Substitutions in a nanobody against a TfoX/Sxy family regulator

The target was a TfoX/Sxy family transcriptional regulator of competence genes from Pseudomonadota.

Target sequence: MSVVSARELALDFAERIKTLGAISVSRFFGGAGLVVAGVQFGFVMKGSLYLRVNDKTRPNFEALGAAPFTYAGRTDKVTVATYYEAPCDVVDDPDELGRWANEAHCAALAARQRSRSAKRG

Starting nanobody, numbered sequentially rather than by an antibody scheme: EVQLVESGGGLVQAGGSLRLSCVASGITVRKAFLAWYRQPPGNERDWVATILKDVLQYADSVKGRFTVSRDNAKNTLYLQMNSLEPEDTATYYCWDFNHQIWGQGTLVTVSS

Modelled complex:
């Protein structure tokens, strides 16, 4: 499928998400990533927006029936459990989209901060 | 601590080849969701290639010229760059998707 289509949708989301300031859109793994200050908080793949989750936010996605990103490998599906499809009720509500995107950014930033610390465990 | 350290950059003539390395610690390269990005002088960081398990994806501008591979024993991701062009001049970064960690970058300069 066309990267341009994923890029166009990602630019639309970047324009609609008002809570994060300037959002950069980059090509990413057959789709388009949504980036703020070097942190990818979401991406668009195959017509859907995916947002970063953590253990606190993941239940909110699951409660609305959202599933983690999966991708077909040569032999198996590969599940990327750190990103979930944004529920349609969230995508259709500008205030909710902003709030959930902000939480996604916080989750991605915290993951980077945790990985940079000397703490192990 | 997750660390990614790139090396192998340098000055090369157009048409030449280089192999970049990204040595990882704190993660296992075999299982990681990793990407190469590059930042040309004065421009934003741009995606080059991604590897996740057995799936490889490349930007159109590098398909057929660049190849990503892994050496699991050395916990290292490679970027083999062939048929280099001046437009490939950039600082190349390795990036871990799940941890959102970048390496420090390695500079590649392609002269005509």
């Amino acid at each position: 499928m066309s990267v341009v289509s994923a890029r166009e949708l990602a630019l639309d989301f970047a324009e609609r998400i008002k809570t994060l300031g300037a959002i950069s859109v980059s090509r990413f793994f057959g789709g388009a990533g949504l980036v703020v200050a070097g942190v990818q908080f979401g991406f668009v793949m195959k017509g859907s927006l995916y947002l970063r989750v953590n253990d606190k936010t993941r239940p909110n996605f699951e409660a609305l029936g959202a599933a983690p990103f999966t991708y077909a490998g040569r032999t198996d599906k590969v599940t990327v459990a750190t990103y979930y499809e944004a529920p349609c009720d969230v995508v259709d509500d500008p205030d909710e989209l902003g709030r959930w995107a902000n939480e996604a950014h916080c989750a991605a930033l915290a993951a980077r901060q945790r990985s940079r610390s000397a703490k192990r465990g | 601590e997750v660390q990614l350290v790139e090396s192998g950059g340098g000055l090369v003539q157009a048409g030449g080849s280089l192999r970049l390395s990204c040595v990882a610690s704190g993660i296992t390269v075999r299982k990681a969701f990793l990407a190469w990005y590059r930042q040309p002088p004065g421009n934003e960081r741009d995606w080059v290639a991604t590897i996740l398990k057995d799936v490889l994806q490349y930007a159109d501008s590098v398909k057929g010229r660049f190849t990503v591979s892994r050496d699991n024993a050395k916990n290292t991701l490679y970027l083999q760059m062939n048929s280099l062009e001046p437009e490939d001049t950039a600082t190349y970064y390795c990036w871990d998707f799940n941890h959102q960690i970048w390496g420090q970058g390695t500079l590649v300069t392609v002269s005509s």

All structures and binding changes described here came from computational predictions, not from laboratory measurements.

The first trial made the substitution F97L in the nanobody's CDR3 loop, where Phe97 lay against the target's Phe28, Phe43, Val80 and Tyr83. The modelled interaction got stronger, and the variant became the parent sequence, the best design so far and the base for further substitutions. Leu97 kept only Phe28 and Tyr83 of those neighbours, but its backbone gained a hydrogen bond to the target's Arg52. The smaller side chain may have let the loop settle within reach of that arginine.

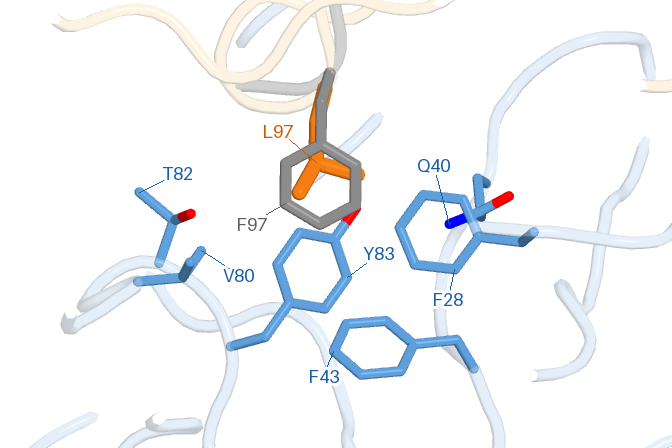
F97L is shown with the old side chain in gray, the new one in orange, and target residues including Phe28, Phe43, Val80 and Tyr83 in blue. Throughout, dashed lines are the polar contacts of just the one model drawn; the description keeps to bonds found in a majority of the models.

Next came I101Y, at a CDR3 isoleucine that rested on Ser115 and Arg116 in a target helix. This was predicted to weaken binding, so Ile101 stayed. Tyrosine touched only Arg116, suggesting that a flat ring fitted the helix surface less well than a compact, branched side chain.

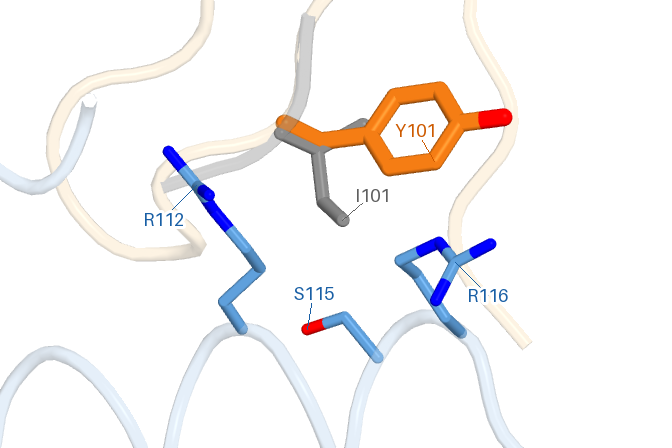
I101Y is shown beside the target's Arg112, Ser115 and Arg116.

N98P replaced a CDR3 asparagine that touched and hydrogen-bonded to the target's Thr82, while its backbone bonded to the target's Arg52. The modelled interaction became much weaker, and the substitution was dropped. The variant could not be placed reliably on the target, so its contacts were unknown. Proline lacks asparagine's polar side chain and restricts the backbone, and either could have mattered.

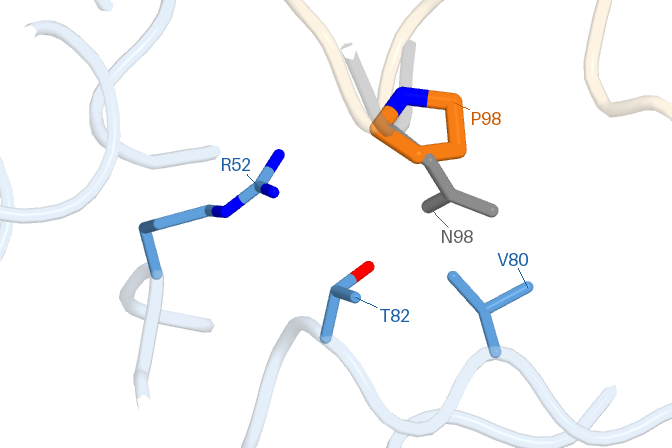
The N98P variant is overlaid on the parent's pose, near the target's Arg52, Val80 and Thr82.

N98R put arginine in place of the same asparagine, the partner of the target's Thr82 and Arg52. Binding was predicted to weaken sharply, and Asn98 was retained. The backbone bond to Arg52 survived, but the Thr82 contacts vanished, and in CDR2 the nanobody's Asp54 let go of the target's Arg74. Arginine probably could not place a polar group where Thr82 needed one.

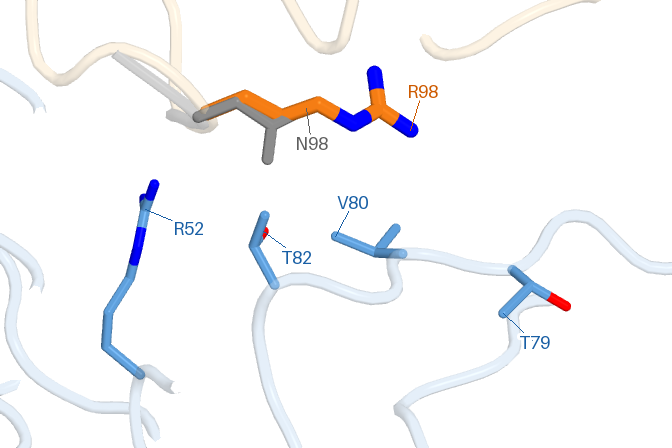
N98R appears with the target's Arg52, Thr79, Val80 and Thr82.

W95S changed the CDR3 tryptophan that lay against the target's Phe28 and Gln40. The modelled interaction got far weaker, leaving the parent sequence as it was. Ser95 made no lasting contact with the target. The nanobody's Val55 and Leu97 also parted from the target's Phe29 and Tyr83, respectively, although its Trp47 picked up the target's Gly30. Removing the large ring likely left a gap and loosened the surrounding packing.

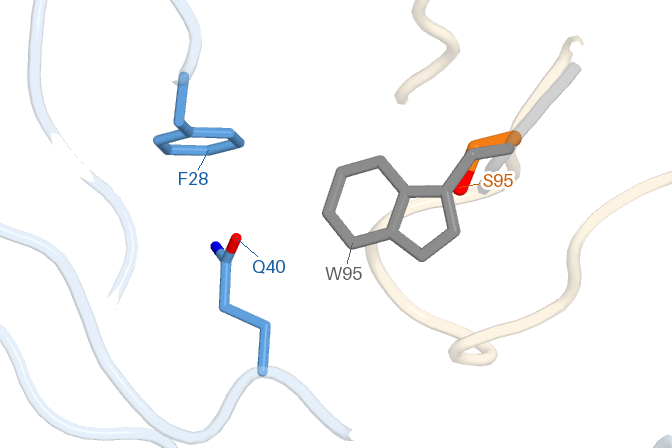
W95S is shown next to the target's Phe28 and Gln40.

The next trial, A59D, involved a CDR2 alanine that had no consistent contact with the target. It was predicted to strengthen binding, and Asp59 joined Leu97 in the parent sequence. The new carboxylate formed a salt bridge with the target's Arg27. The gain plausibly came from pairing opposite charges without giving up an existing contact.

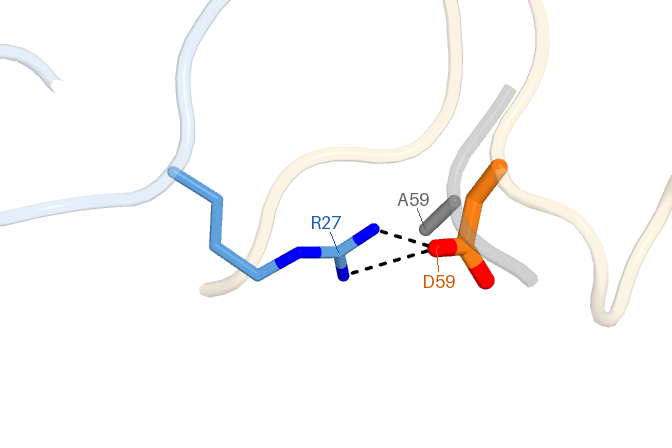
A59D is shown with the target's Arg27.

Also in CDR2, Q57I replaced a glutamine that leaned on the target's Phe29 and hydrogen-bonded to its Tyr71. The modelled interaction grew stronger, so the parent sequence now carried F97L, A59D and Q57I. Ile57 gave up the hydrogen bond and packed against both rings. Covering these aromatic residues with a nonpolar side chain was apparently worth more than a polar bond for which water could compete.

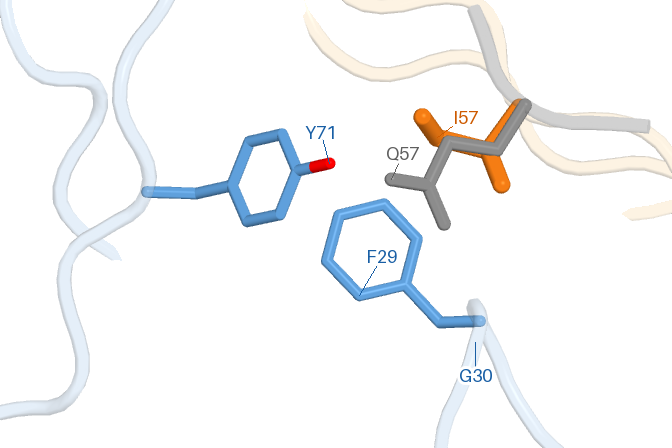
Q57I appears alongside the target's Phe29, Gly30 and Tyr71.

Q100Y altered a CDR3 glutamine that touched the target's Val39, Gln40 and Arg112 and hydrogen-bonded to its Tyr83 and the backbone of its Gln40. Predicted binding weakened greatly, and Gln100 stayed. Yet tyrosine kept all those contacts, reached the target's Ala108 and Ala111, and added a hydrogen bond to its Arg52. The cost may have lain elsewhere: despite some new contacts from CDR1 and CDR2, the nanobody's Phe33 lost the target's Phe28 and Phe29, and its Trp47 lost Phe28. The larger residue seemed to gain local contacts by shifting the nanobody on this aromatic pair.

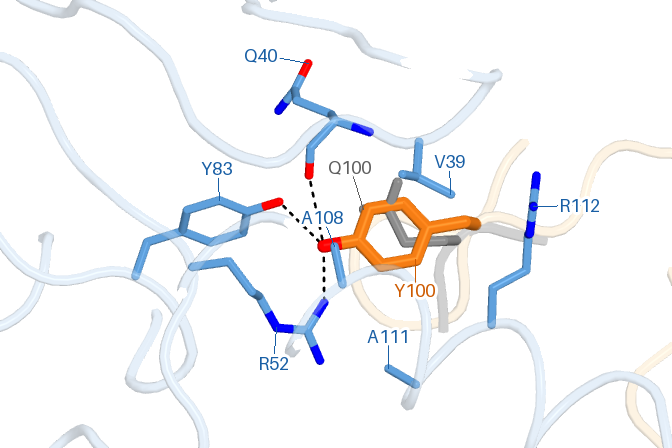
Q100Y is shown among the target's Val39, Gln40, Arg52, Tyr83, Ala108, Ala111 and Arg112.

D54Y exchanged the CDR2 aspartate that sat against Gly73 and Arg74 in a target loop and hydrogen-bonded to the Arg74 backbone. The result was a much weaker modelled interaction, and the variant was set aside. Tyr54 found no stable partner, and the nanobody's Trp47 lost touch with the target's Phe28. The ring may have been too bulky to sit beside this loop.

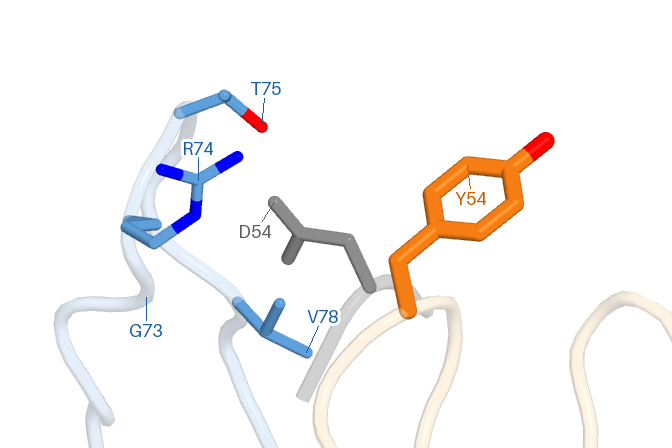
D54Y is shown near the target's Gly73, Arg74, Thr75 and Val78.

With T50M, the change fell on a CDR2 threonine that touched the target's Phe29. Predicted binding was essentially unchanged, and the parent sequence kept Thr50. Methionine reached both Phe28 and Phe29, but the nanobody's Phe33 lost both rings and its Trp47 lost Phe28. Meanwhile, Phe33 gained the target's Val78, and the nanobody's Leu52 gained the target's Tyr71. The gains and losses appeared to cancel.

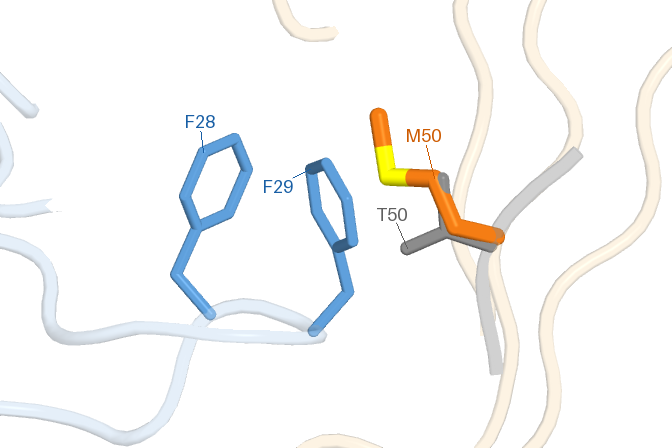
T50M appears with the target's Phe28 and Phe29.

L97P replaced the CDR3 leucine that contacted the target's Phe28 and Tyr83 and bonded through its backbone to the target's Arg52. It was predicted to weaken binding substantially and was not kept. Proline held on to Phe28 and Arg52 but lost Tyr83. Elsewhere, the nanobody's Gln100 lost the target's Val39, while its Leu52 gained the target's Phe29 and Val80. Proline's short, rigid ring probably filled the site poorly and strained the loop.

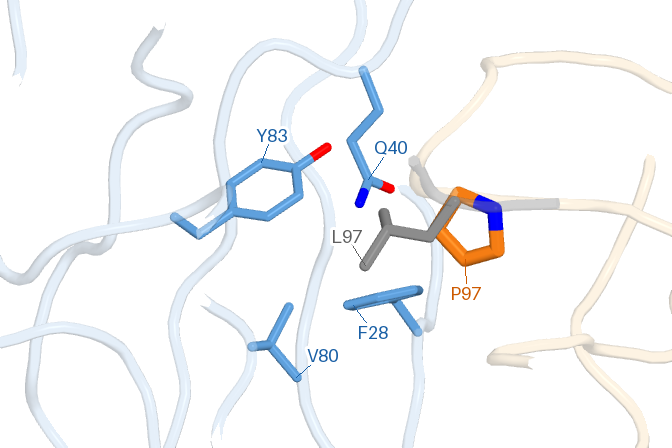
L97P is shown with the target's Phe28, Gln40, Val80 and Tyr83.

L97I swapped the same leucine, lying against the target's Phe28 and Tyr83, for its isomer. The modelled interaction got weaker, and Leu97 remained. Isoleucine made the same contacts, including the backbone bond to the target's Arg52, so these did not explain the loss. Branching closer to the backbone may have made the fit less comfortable.

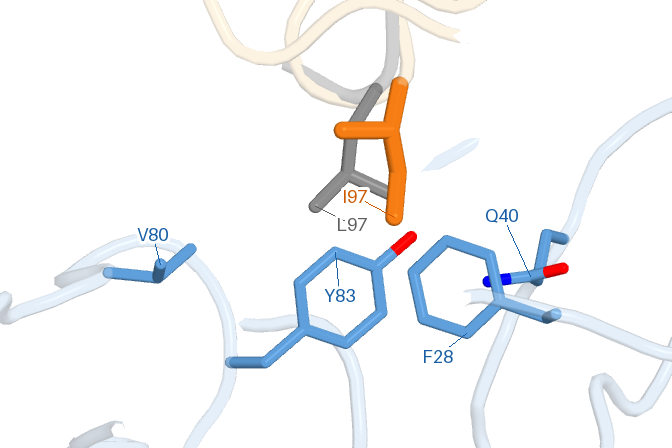
L97I is drawn amid the target's Phe28, Gln40, Val80 and Tyr83.

Back in CDR2, T50L put leucine in place of the threonine touching the target's Phe29. The modelled interaction held about level, and the substitution was not adopted. Like methionine, leucine reached both Phe28 and Phe29, with the same rearrangement of the nanobody's Phe33, Trp47 and Leu52. A larger side chain here seemed mostly to take over surface that its neighbours had already covered.

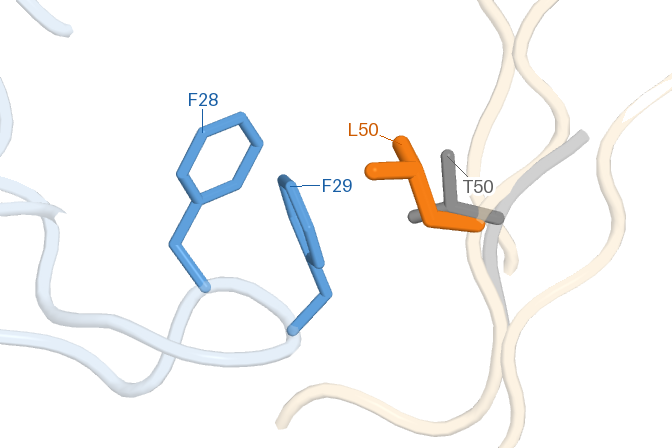
T50L is shown beside the target's Phe28 and Phe29.

N98S shortened the CDR3 asparagine that hydrogen-bonded to the target's Thr82 and, through its backbone, to the target's Arg52. A large weakening of binding was predicted, so Asn98 stayed again. Serine preserved only the backbone bond. Since both a longer and a shorter polar residue had lost Thr82, the position probably depended on the particular reach and geometry of asparagine's amide.

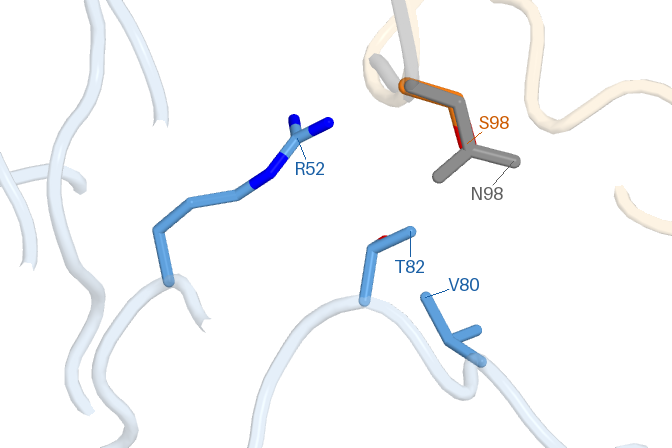
N98S appears with the target's Arg52, Val80 and Thr82.

D54S returned to the CDR2 aspartate that touched the target's Gly73 and Arg74 and bonded to the latter's backbone. Predicted binding stayed about the same, and Asp54 was left in place. Serine traded those contacts for a hydrogen bond to the target's Asp76. Set beside the tyrosine result, this suggested that the Arg74 contact was replaceable if a small polar residue found another hold on the loop.

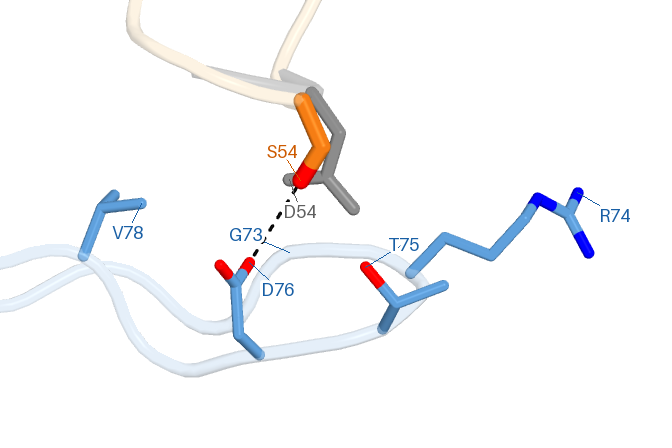
D54S is shown with the target's Gly73, Arg74, Thr75, Asp76 and Val78.

D59A put the starting alanine back in CDR2, where Asp59 formed a salt bridge with the target's Arg27. The modelled interaction weakened, and the parent sequence kept the aspartate. Alanine only grazed Arg27, and the nanobody's Trp47 lost both its backbone hydrogen bond to that arginine and its contact with the target's Phe28. The salt bridge may therefore have steadied the nearby framework contacts as well.

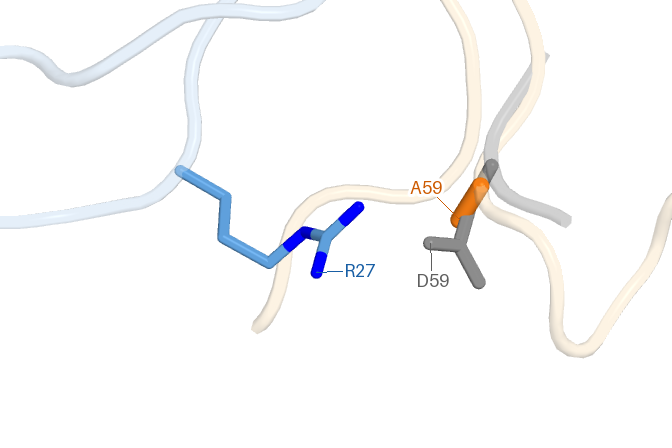
D59A is drawn next to the target's Arg27.

T50V replaced the hydroxyl of the nanobody's Thr50, a neighbour of the target's Phe29, with a methyl group. This was predicted to weaken binding and was discarded. Valine still touched Phe29, so the contacts offered no explanation. It may have lost some benefit of the hydroxyl without the compensating reach of methionine or leucine.

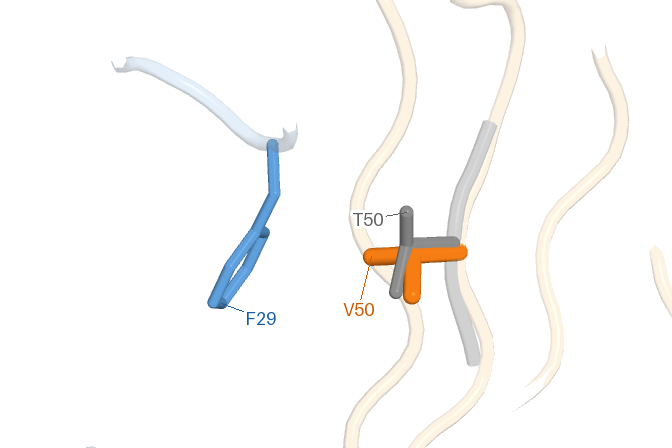
T50V is shown with the target's Phe29.

L97F restored the starting phenylalanine in CDR3, where leucine touched the target's Phe28 and Tyr83 and made a backbone bond to its Arg52. The modelled interaction became weaker, so Leu97 was retained. Phenylalanine regained the target's Phe43 and Val80, but the Arg52 bond disappeared and the nanobody's Trp47 came away from Phe28. As in the first trial, the seating of the backbone seemed to matter more than extra hydrophobic contact.

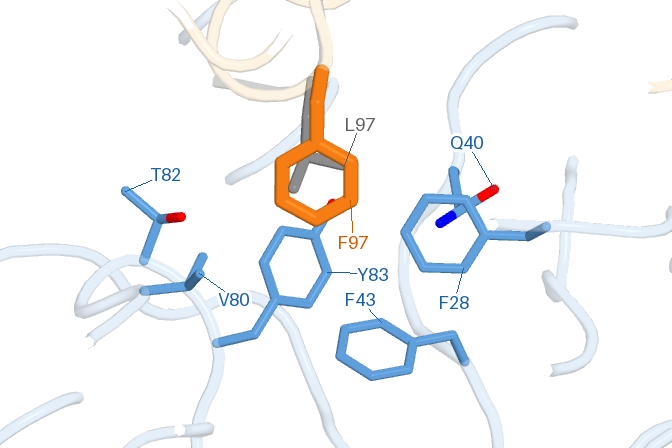
L97F appears among target residues including Phe28, Phe43, Val80 and Tyr83.

I101W placed tryptophan at the CDR3 position where isoleucine lay along the target's Ser115 and Arg116. Binding was predicted to get much weaker, and Ile101 stayed. Tryptophan kept both contacts and added the target's Lys119, so the contacts alone did not account for the drop. Together with I101Y, the result suggested that bulky aromatic residues sat poorly against this helix.

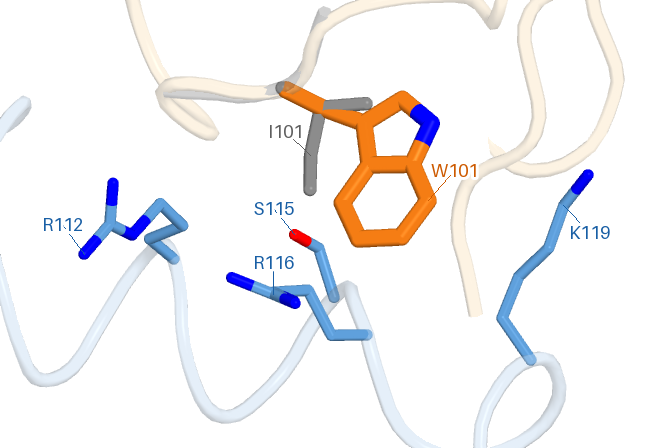
I101W is shown beside the target's Arg112, Ser115, Arg116 and Lys119.

The best design overall carried Q57I, A59D and F97L. Its interface was modelled with confidence, and it was predicted to bind much more strongly than the starting nanobody.

Final sequence: EVQLVESGGGLVQAGGSLRLSCVASGITVRKAFLAWYRQPPGNERDWVATILKDVLIYDDSVKGRFTVSRDNAKNTLYLQMNSLEPEDTATYYCWDLNHQIWGQGTLVTVSS

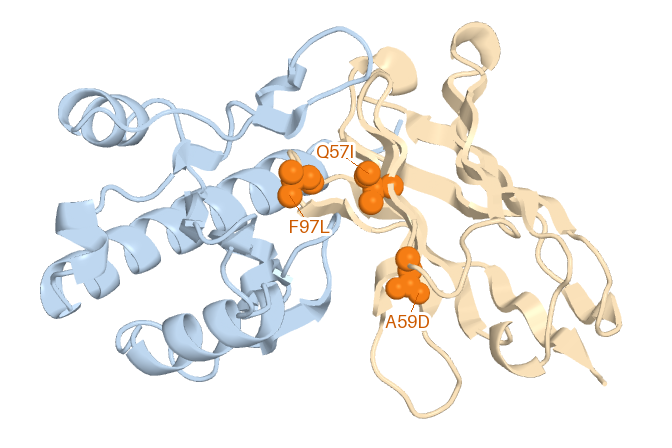
The whole final complex is shown with the target in pale blue, the nanobody in pale orange, and the side chains introduced by Q57I, A59D and F97L as orange spheres.

Taken together, the predictions favored a binder that covered the target's Phe28 and Phe29 with well-fitted nonpolar side chains. In this nanobody, that meant Phe33 and Trp47, a large ring at Trp95, an aliphatic Ile57 that also reached the target's Tyr71, and Leu97, which allowed a backbone bond to the target's Arg52. Around this core they favored precisely placed polar groups: an acidic Asp59 facing the target's Arg27, the amide of Asn98 at its Thr82, and Gln100 bonding to its Gln40 backbone and Tyr83. Against the target helix, the compact Ile101 was preferred.

The predictions allowed some freedom at nanobody position 54, where serine matched aspartate, and at position 50, where methionine and leucine matched threonine but valine did not. They argued against proline at 97 or 98, isoleucine or phenylalanine at 97, serine at 95 or 98, arginine at 98, and the bulky aromatics tried at 54, 100 and 101. Extra contacts alone were a poor guide, especially when they came at the expense of packing on the target's Phe28 and Phe29.